Substitutions in a minibinder against a Lactococcus Pleckstrin homology domain protein

The target is a bacterial Pleckstrin homology domain-containing protein from Lactococcus.

Target sequence: MNLLTIEKDRLIIEPKGLDKIWSFTNKIEIPFKNIISVSIDKKITNERKGIRLLGLATFSKWSGTFISKKEKNFWNVTRTETPIVIALRNEKFKRLIIGVANAEEWAIKLNRLVTH

Starting binder sequence: SELEEALDKISKKQDKANEAYENGGSFDDYLYSVKKILAAMNEELDFDNEYVKKALKIAKKLIKSPNASEETIMKLMQSFVDHLADALIEELEQ

This is the structural model for those sequences.
């Protein structure tokens, strides 16, 4: 589970509790200009995550950095959470796959803020 | 590949440290376990790759920093992971 906040022109993603430890991540800061899209994909947890670079991977939970198709992706989600998928440009991660409270509201809010 | 196998081995060793911390271990004990994994991995990550060399330099800094703040440790671990990611991506592009 992750806490999302908006500060000025950027999105702050904060893994909650022990997820910070599993992922070695206190927070991720993304300028809105670097967000390509925000979507909800309830079946994304069935996608192959690739090679784990430390972190946690179980049947039902993924937390940390994973390499798939030569791309660096950040996962912090359980199988029971509603995952939000944030596609990025000009960032070290190509995608953030994260569980958040009120994911549908956040997807609508963020898509309105992303300049096109 | 040898790099992928080494990364899997490191990740599996972290699973044991994660489990101990989840079962009531202290953060200091967790960090000690991570530092021991990094120290043992010097032989596992001995590759002629500039990104691996950068990652090992960070690992050595972590091992020698007994009083570093949690924030500093997390930033160094992120950088360590980022360099290993770059090494693996470079290998896959070949």
């Amino acid at each position: 589970m992750n806490l999302l906040t908006i500060e000025k022109d950027r999105l702050i993603i904060e893994p909650k509790g022990l997820d910070k430890i599993w992922s070695f991540t206190n927070k991720i800061e993304i300028p809105f200009k670097n967000i390509i899209s925000v979507s909800i994909d309830k079946k994304i947890t069935n996608e192959r995550k690739g090679i784990r670079l430390l972190g946690l991977a179980t049947f039902s939970k993924w937390s940390g950095t994973f390499i798939s198709k030569k791309e660096k992706n950040f996962w912090n989600v359980t199988r029971t959470e509603t995952p939000i998928v944030i596609a990025l440009r000009n960032e070290k991660f190509k995608r953030l796959i994260i569980g958040v409270a009120n994911a549908e509201e956040w997807a609508i809010k963020l898509n309105r803020l992303v300049t096109h | 590949s040898e790099l992928e196998e080494a990364l899997d081995k490191i990740s599996k060793k972290q699973d044991k440290a994660n489990e101990a911390y989840e079962n009531g271990g202290s953060f200091d004990d967790y960090l000690y376990s991570v530092k021991k994994i990094l120290a043992a991995m010097n032989e596992e990550l001995d590759f002629d790759n500039e990104y691996v060399k950068k990652a090992l330099k960070i690992a050595k800094k972590l091992i020698k920093s007994p009083n570093a703040s949690e924030e500093t440790i997390m930033k160094l671990m992120q950088s360590f992971v980022d360099h290993l990611a770059d090494a693996l991506i470079e290998e896959l592009e070949q």

All structures here are predicted, and every binding outcome is computed from their interfaces rather than measured.

(1) With the starting binder as template, the first variant changes Q to I at position 78 and I to V at position 89. Q78 hydrogen-bonds to the backbone of target F24, and I89 rests against target I67. The variant underperforms in silico. I78 touches target F24 but cannot supply the hydrogen bond, while V89 only grazes target K70. Either loss could be responsible.

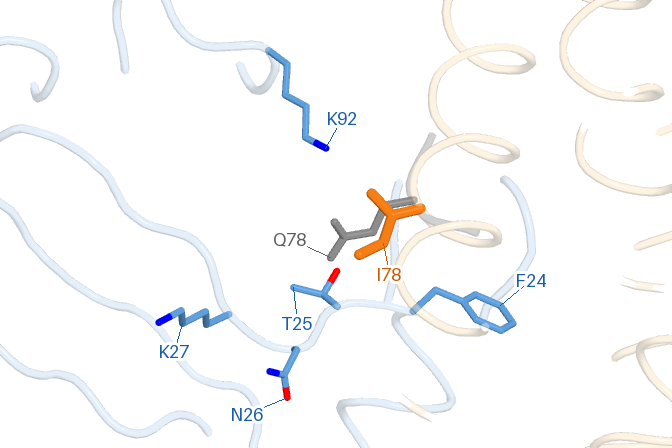
Q to I at position 78, with the old side chain gray, the new one orange and target residues, including F24, T25 and N26, blue. In every panel, a dashed line is a polar contact in that particular model; only those that persist from model to model count as bonds in the text.

(2) The substitution I to V at position 89 is made alone, shortening a side chain that touches target I67. Predicted binding is essentially unchanged, and the template stays. V89 reaches target I67, K70 and K72. This tolerance suggests that position 78 accounts for the previous decline.

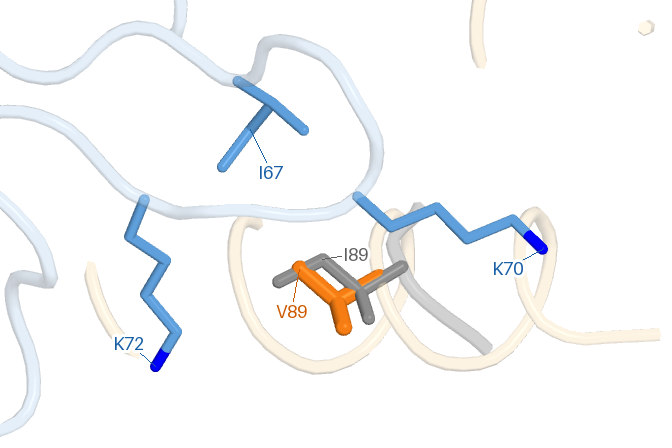
I to V at position 89, with target I67, K70 and K72.

(3) This variant combines M to S at position 74 with M to W at position 77. Both methionines touch target F24, and M74 also meets target I21 and N26. It is predicted to bind far more weakly. No reliable binding arrangement emerges, so the new contacts are unknown. Lost nonpolar surface at 74 or crowding at 77 is a plausible cause.

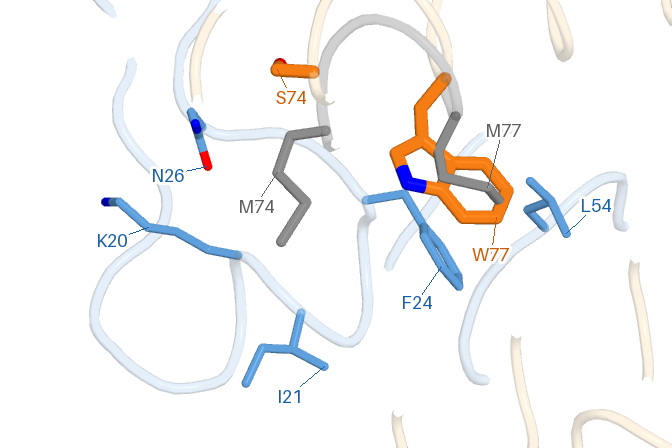
M to S at position 74 and M to W at position 77, with target I21, F24 and N26.

(4) The substitutions are D to E at position 15 and L to M at position 88. D15 forms a salt bridge with target R52, while L88 lies against target I51 and I67. The variant performs on a par with the template in silico and is not retained. E15 keeps the bridge and M88 the same partners, probably because charge and hydrophobic character are conserved.

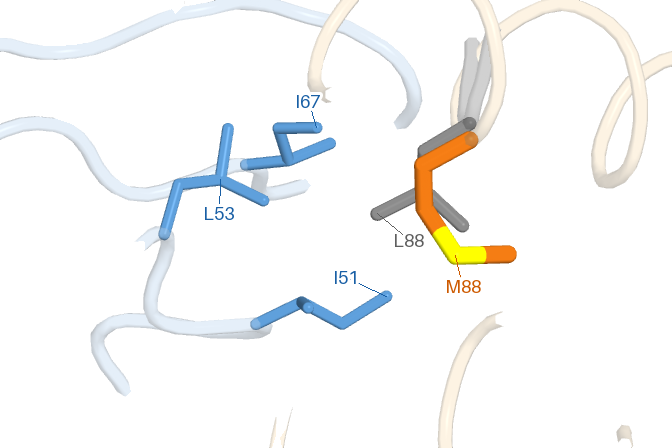
L to M at position 88, with target I51, L53 and I67.

(5) N to K at position 18, in the first helix, accompanies M to V at position 74, in the fourth. N18 touches target W22 and hydrogen-bonds to the backbone of target G55; M74 contacts target I21, F24 and N26. The variant is predicted to bind far more tightly and becomes the template. K18 adds a hydrogen bond to the target L54 backbone, despite lying near the positive target R52. V74 adds target T25, and binder E71 gains a backbone hydrogen bond with target N26. The compact valine may let the helix settle against this target loop, although the two substitutions' contributions cannot be separated.

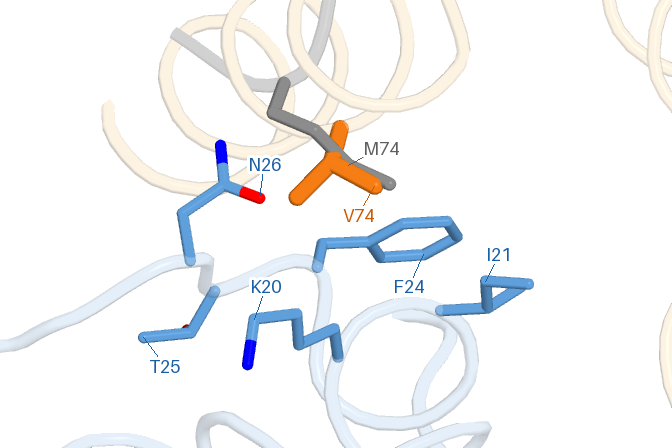
M to V at position 74, with target I21, F24, T25 and N26.

(6) M to A at position 77 is paired with A to L at position 85. In the template, M77 touches target F24 and A85 touches target K72. In silico, the pair underperforms by a wide margin. A77 still meets F24 and L85 reaches target L53, T65 and I67, but binder K18 loses its hydrogen bonds to the target backbone. Added bulk at 85 or reduced bulk at 77 may shift the whole binder.

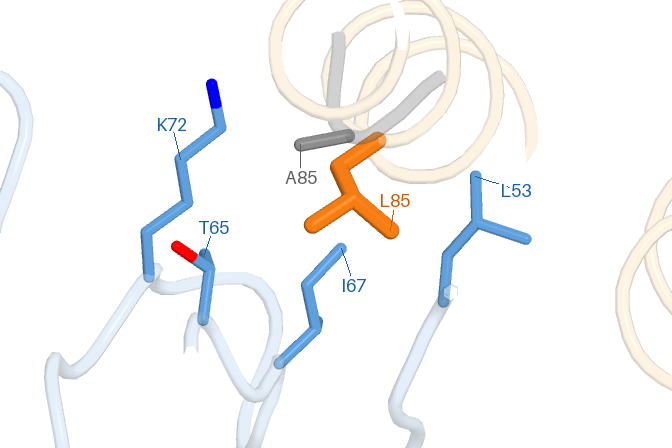
A to L at position 85, with target L53, T65, I67 and K72.

(7) Y to V at position 30 replaces a second-helix residue that lies against target I21 and W22. Weaker binding is predicted. V30 retains only the W22 contact, and binder V81 loses target L54. Valine is probably too short to cover this hydrophobic patch as an aromatic ring does.

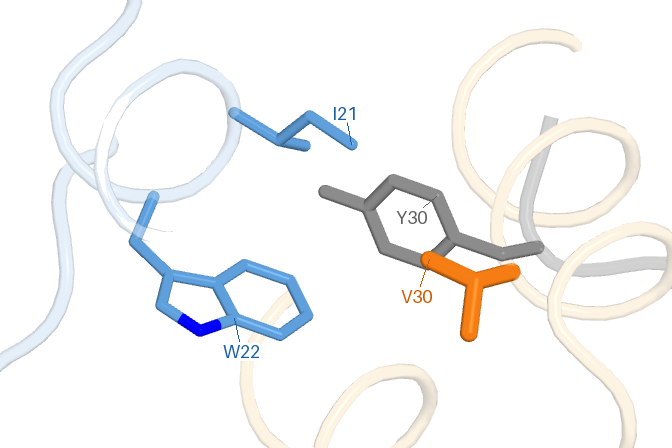
Y to V at position 30, with target I21 and W22.

(8) The variant carries V to H at position 74 and A to W at position 85. V74 sits against target I21, F24, T25 and N26, and A85 against target K72. It underperforms severely in silico. The binder cannot be placed on the target with confidence, leaving no contacts to interpret. Both substitutions add bulk, so crowding at either site is possible.

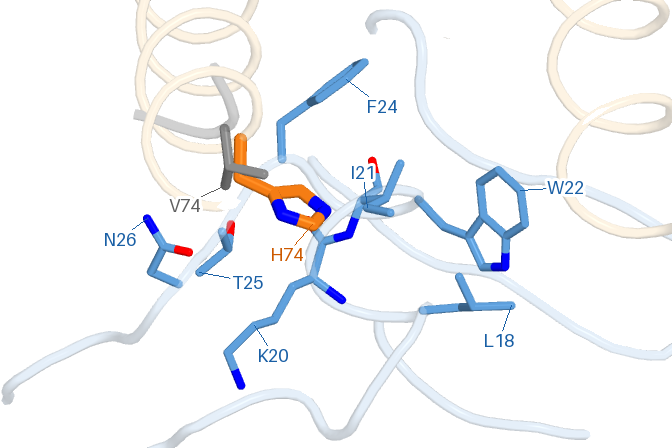
V to H at position 74, overlaid on the template's pose, with target I21, F24, T25 and N26.

(9) Here K to L at position 18 joins F to W at position 80. K18 touches target W22 and hydrogen-bonds to the backbone of target L54 and G55, while F80 contacts L54. The variant is predicted to bind more weakly. Binder L18 meets target W22 and L56 without those bonds, and W80 stays on target L54. Binder Y21 and Y30 also lose contact with target L18 and I21, respectively, suggesting that one or both substitutions disturb packing on the target helix.

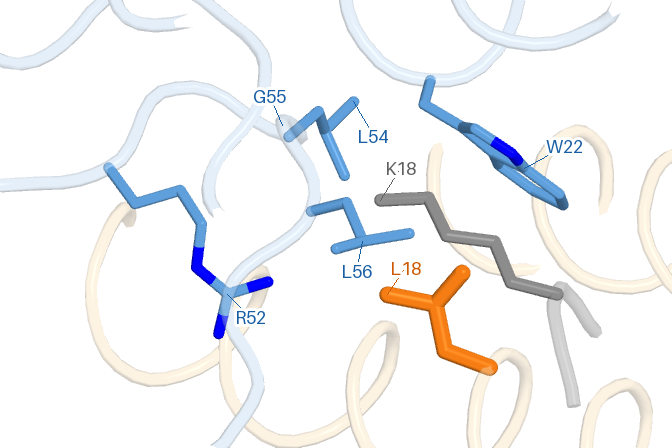
K to L at position 18, with target W22, L54, G55 and L56.

(10) K to I at position 18 alone replaces the same lysine, which engages target W22, L54 and G55. Computed binding stays about level, and K18 is kept. I18 rests on target W22 and L56, while binder Q14 regains a hydrogen bond to the target G55 backbone, perhaps compensating for the lysine's bonds. Tolerance of this aliphatic residue casts suspicion on W80 in variant 9, though leucine and isoleucine differ in shape.

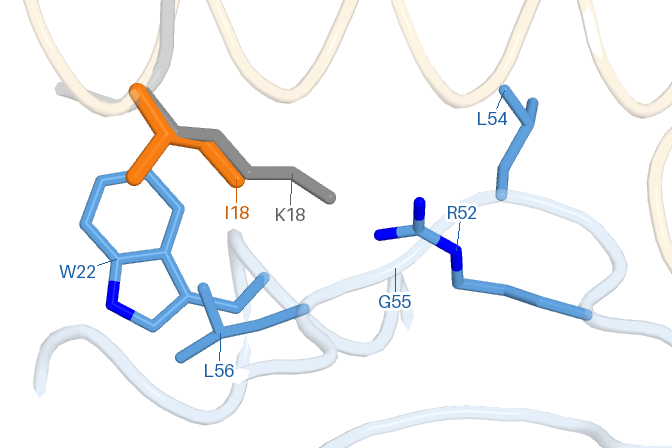
K to I at position 18, with target W22, L54, G55 and L56.

(11) S to N at position 11 alters a first-helix residue that hydrogen-bonds to the backbone of target R52 and L54 and leans on L54. This variant outperforms the template in silico and replaces it. N11 keeps the bonds and now leans on R52. The longer amide may reach the target loop with better geometry, but the contacts change too little to establish this.

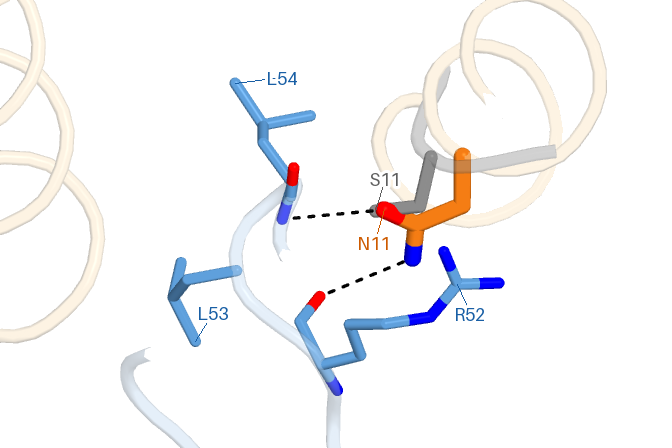
S to N at position 11, with target R52, L53 and L54.

(12) E to A at position 71 is combined with V to Q at position 74. Binder E71 makes a backbone hydrogen bond with target N26, and V74 touches target F24, T25 and N26. Predicted binding is much weaker. A71 has no consistent partner, while Q74 keeps F24 but trades T25 and N26 for a hydrogen bond to the target K20 backbone. A looser hold on the loop probably outweighs that new bond.

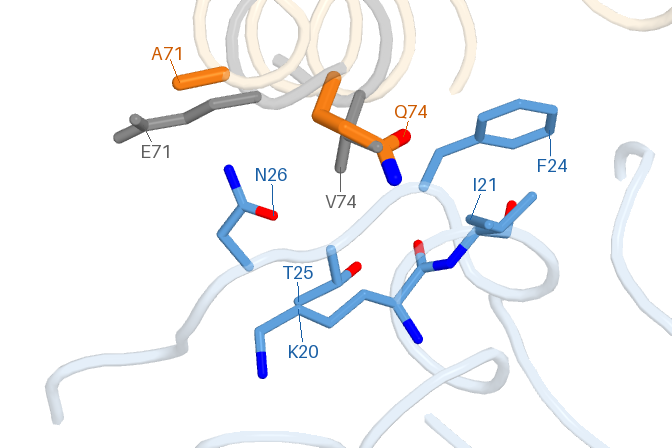
V to Q at position 74 and E to A at position 71, with target K20, F24, T25 and N26.

(13) The substitutions are D to E at position 15 and A to F at position 85. D15 pairs with target R52, and A85 lies against target I67 and K72. The variant strongly underperforms in silico. Both new residues keep those partners, but binder L7, V81 and D82 lose packing against target L53, L54 and K92, respectively. Since E15 is tolerated in variant 4, the likelier cause is F85 wedging the helix away from the target strands.

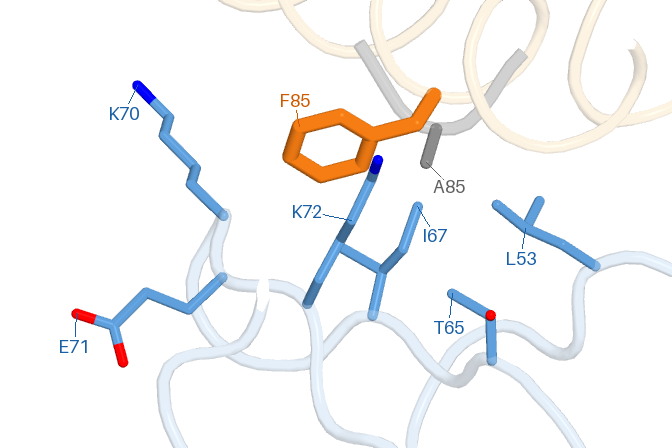
A to F at position 85, with target L53, T65, I67 and K72.

(14) Y to Q at position 30 comes with M to R at position 77. In this template, Y30 contacts target W22 and M77 contacts target F24. The variant is expected to bind far more weakly. Q30 only brushes target L18 and I21, R77 remains against F24, and binder K18 loses its bond to target L54. Both substitutions bring strongly polar groups to a hydrophobic surface, which probably suits neither.

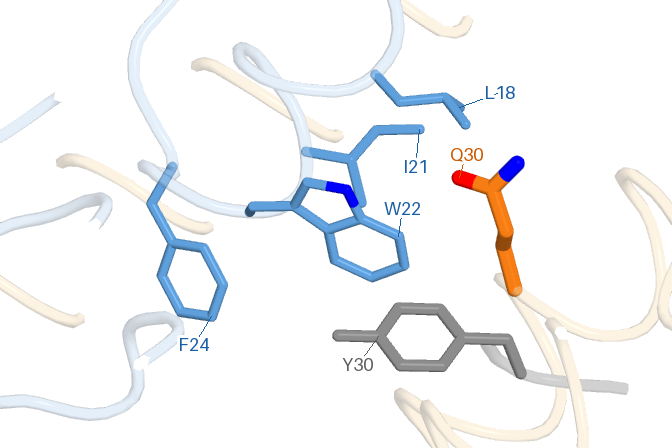
Y to Q at position 30, with target L18, I21, W22 and F24.

(15) This variant makes Y to F at position 30 and L to V at position 88. Y30 touches target W22, and L88 touches target I51. It is predicted to bind more tightly, and both substitutions enter the template. F30 lies against target I21 and F24, and V88 against target I67. Binder Q14 and K18 also gain contact with F24, and K18 hydrogen-bonds to the target W22 backbone. Removing the hydroxyl may let the ring sit deeper in the hydrophobic patch, though V88 could also contribute.

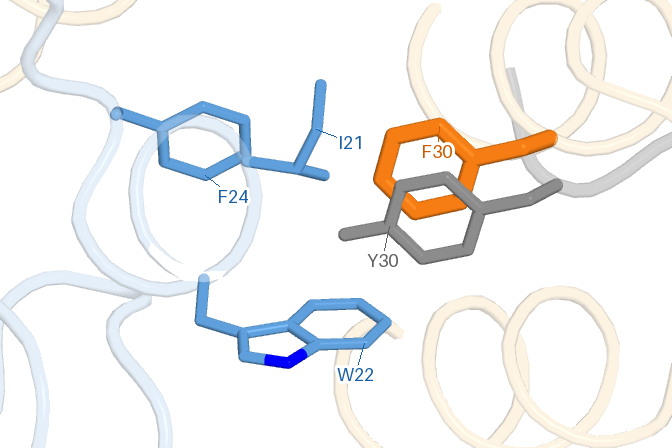
Y to F at position 30, with target I21, W22 and F24.

(16) K to A at position 13 is paired with K to F at position 18. K13 has no consistent target partner, whereas K18 touches target W22 and F24 and hydrogen-bonds to the backbone of target W22 and L54. The variant roughly matches the template in silico and is not adopted. A13 likewise lacks a partner, and F18 spreads over target I21, W22, F24, G55 and L56. Broader nonpolar contact appears to offset the lost hydrogen bonds.

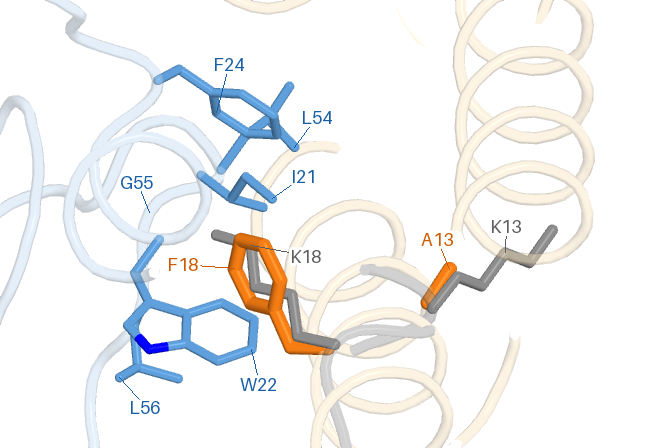
K to F at position 18 and K to A at position 13, with target I21, W22, F24 and L56.

(17) L to T at position 7 accompanies V to A at position 74. L7 rests on target L53, and V74 on target F24, T25 and N26. Much weaker binding is predicted. T7 only skims target I51 and L53, A74 scarcely reaches F24 and N26, and binder E71 loses its bond with target N26. Both smaller side chains probably leave gaps, and either could drive the decline.

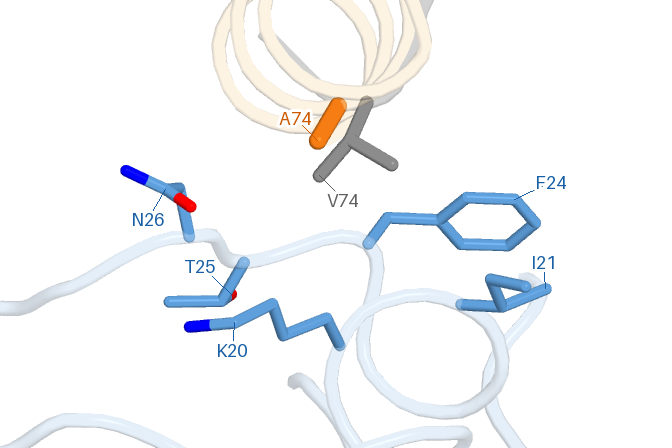
V to A at position 74, with target F24, T25 and N26.

The best design overall is variant 15, which carries N11, K18, F30, V74 and V88. Its interface is modelled with confidence, and it is predicted to bind far more tightly than the starting binder.

Final binder sequence: SELEEALDKINKKQDKAKEAYENGGSFDDFLYSVKKILAAMNEELDFDNEYVKKALKIAKKLIKSPNASEETIVKLMQSFVDHLADAVIEELEQ

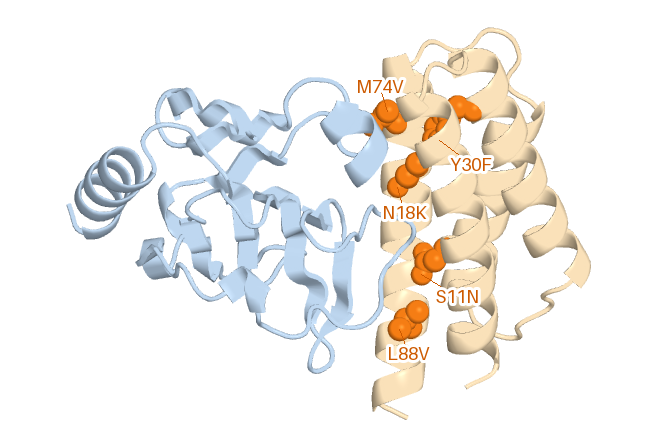
The final complex, with the target pale blue, the binder pale orange and side chains that differ from the start as orange spheres.

The predictions favor a binder that covers target I21, W22, F24, L53 and L54 with closely fitting nonpolar side chains. On the binder, this means an aromatic ring at 30, with phenylalanine in the best design, valine at 74, and retention of L7, M77 and F80. Small residues suit the target strands, with alanine at 85 and modest aliphatic side chains at 88 and 89. Many of these preferences rest on paired substitutions and remain tentative.

Polar groups are favored where they meet target backbone or charge: asparagine at 11, probably glutamine at 78, and acidic residues at 15, 82 and 86, which in the best design pair with the target's R52, K72 and K92. Binder position 18 accepts either a hydrogen-bonding lysine or a hydrophobic isoleucine or phenylalanine. The predictions disfavor variants that enlarge position 85, remove the ring at 30, replace M77, or put alanine or a polar side chain at 74.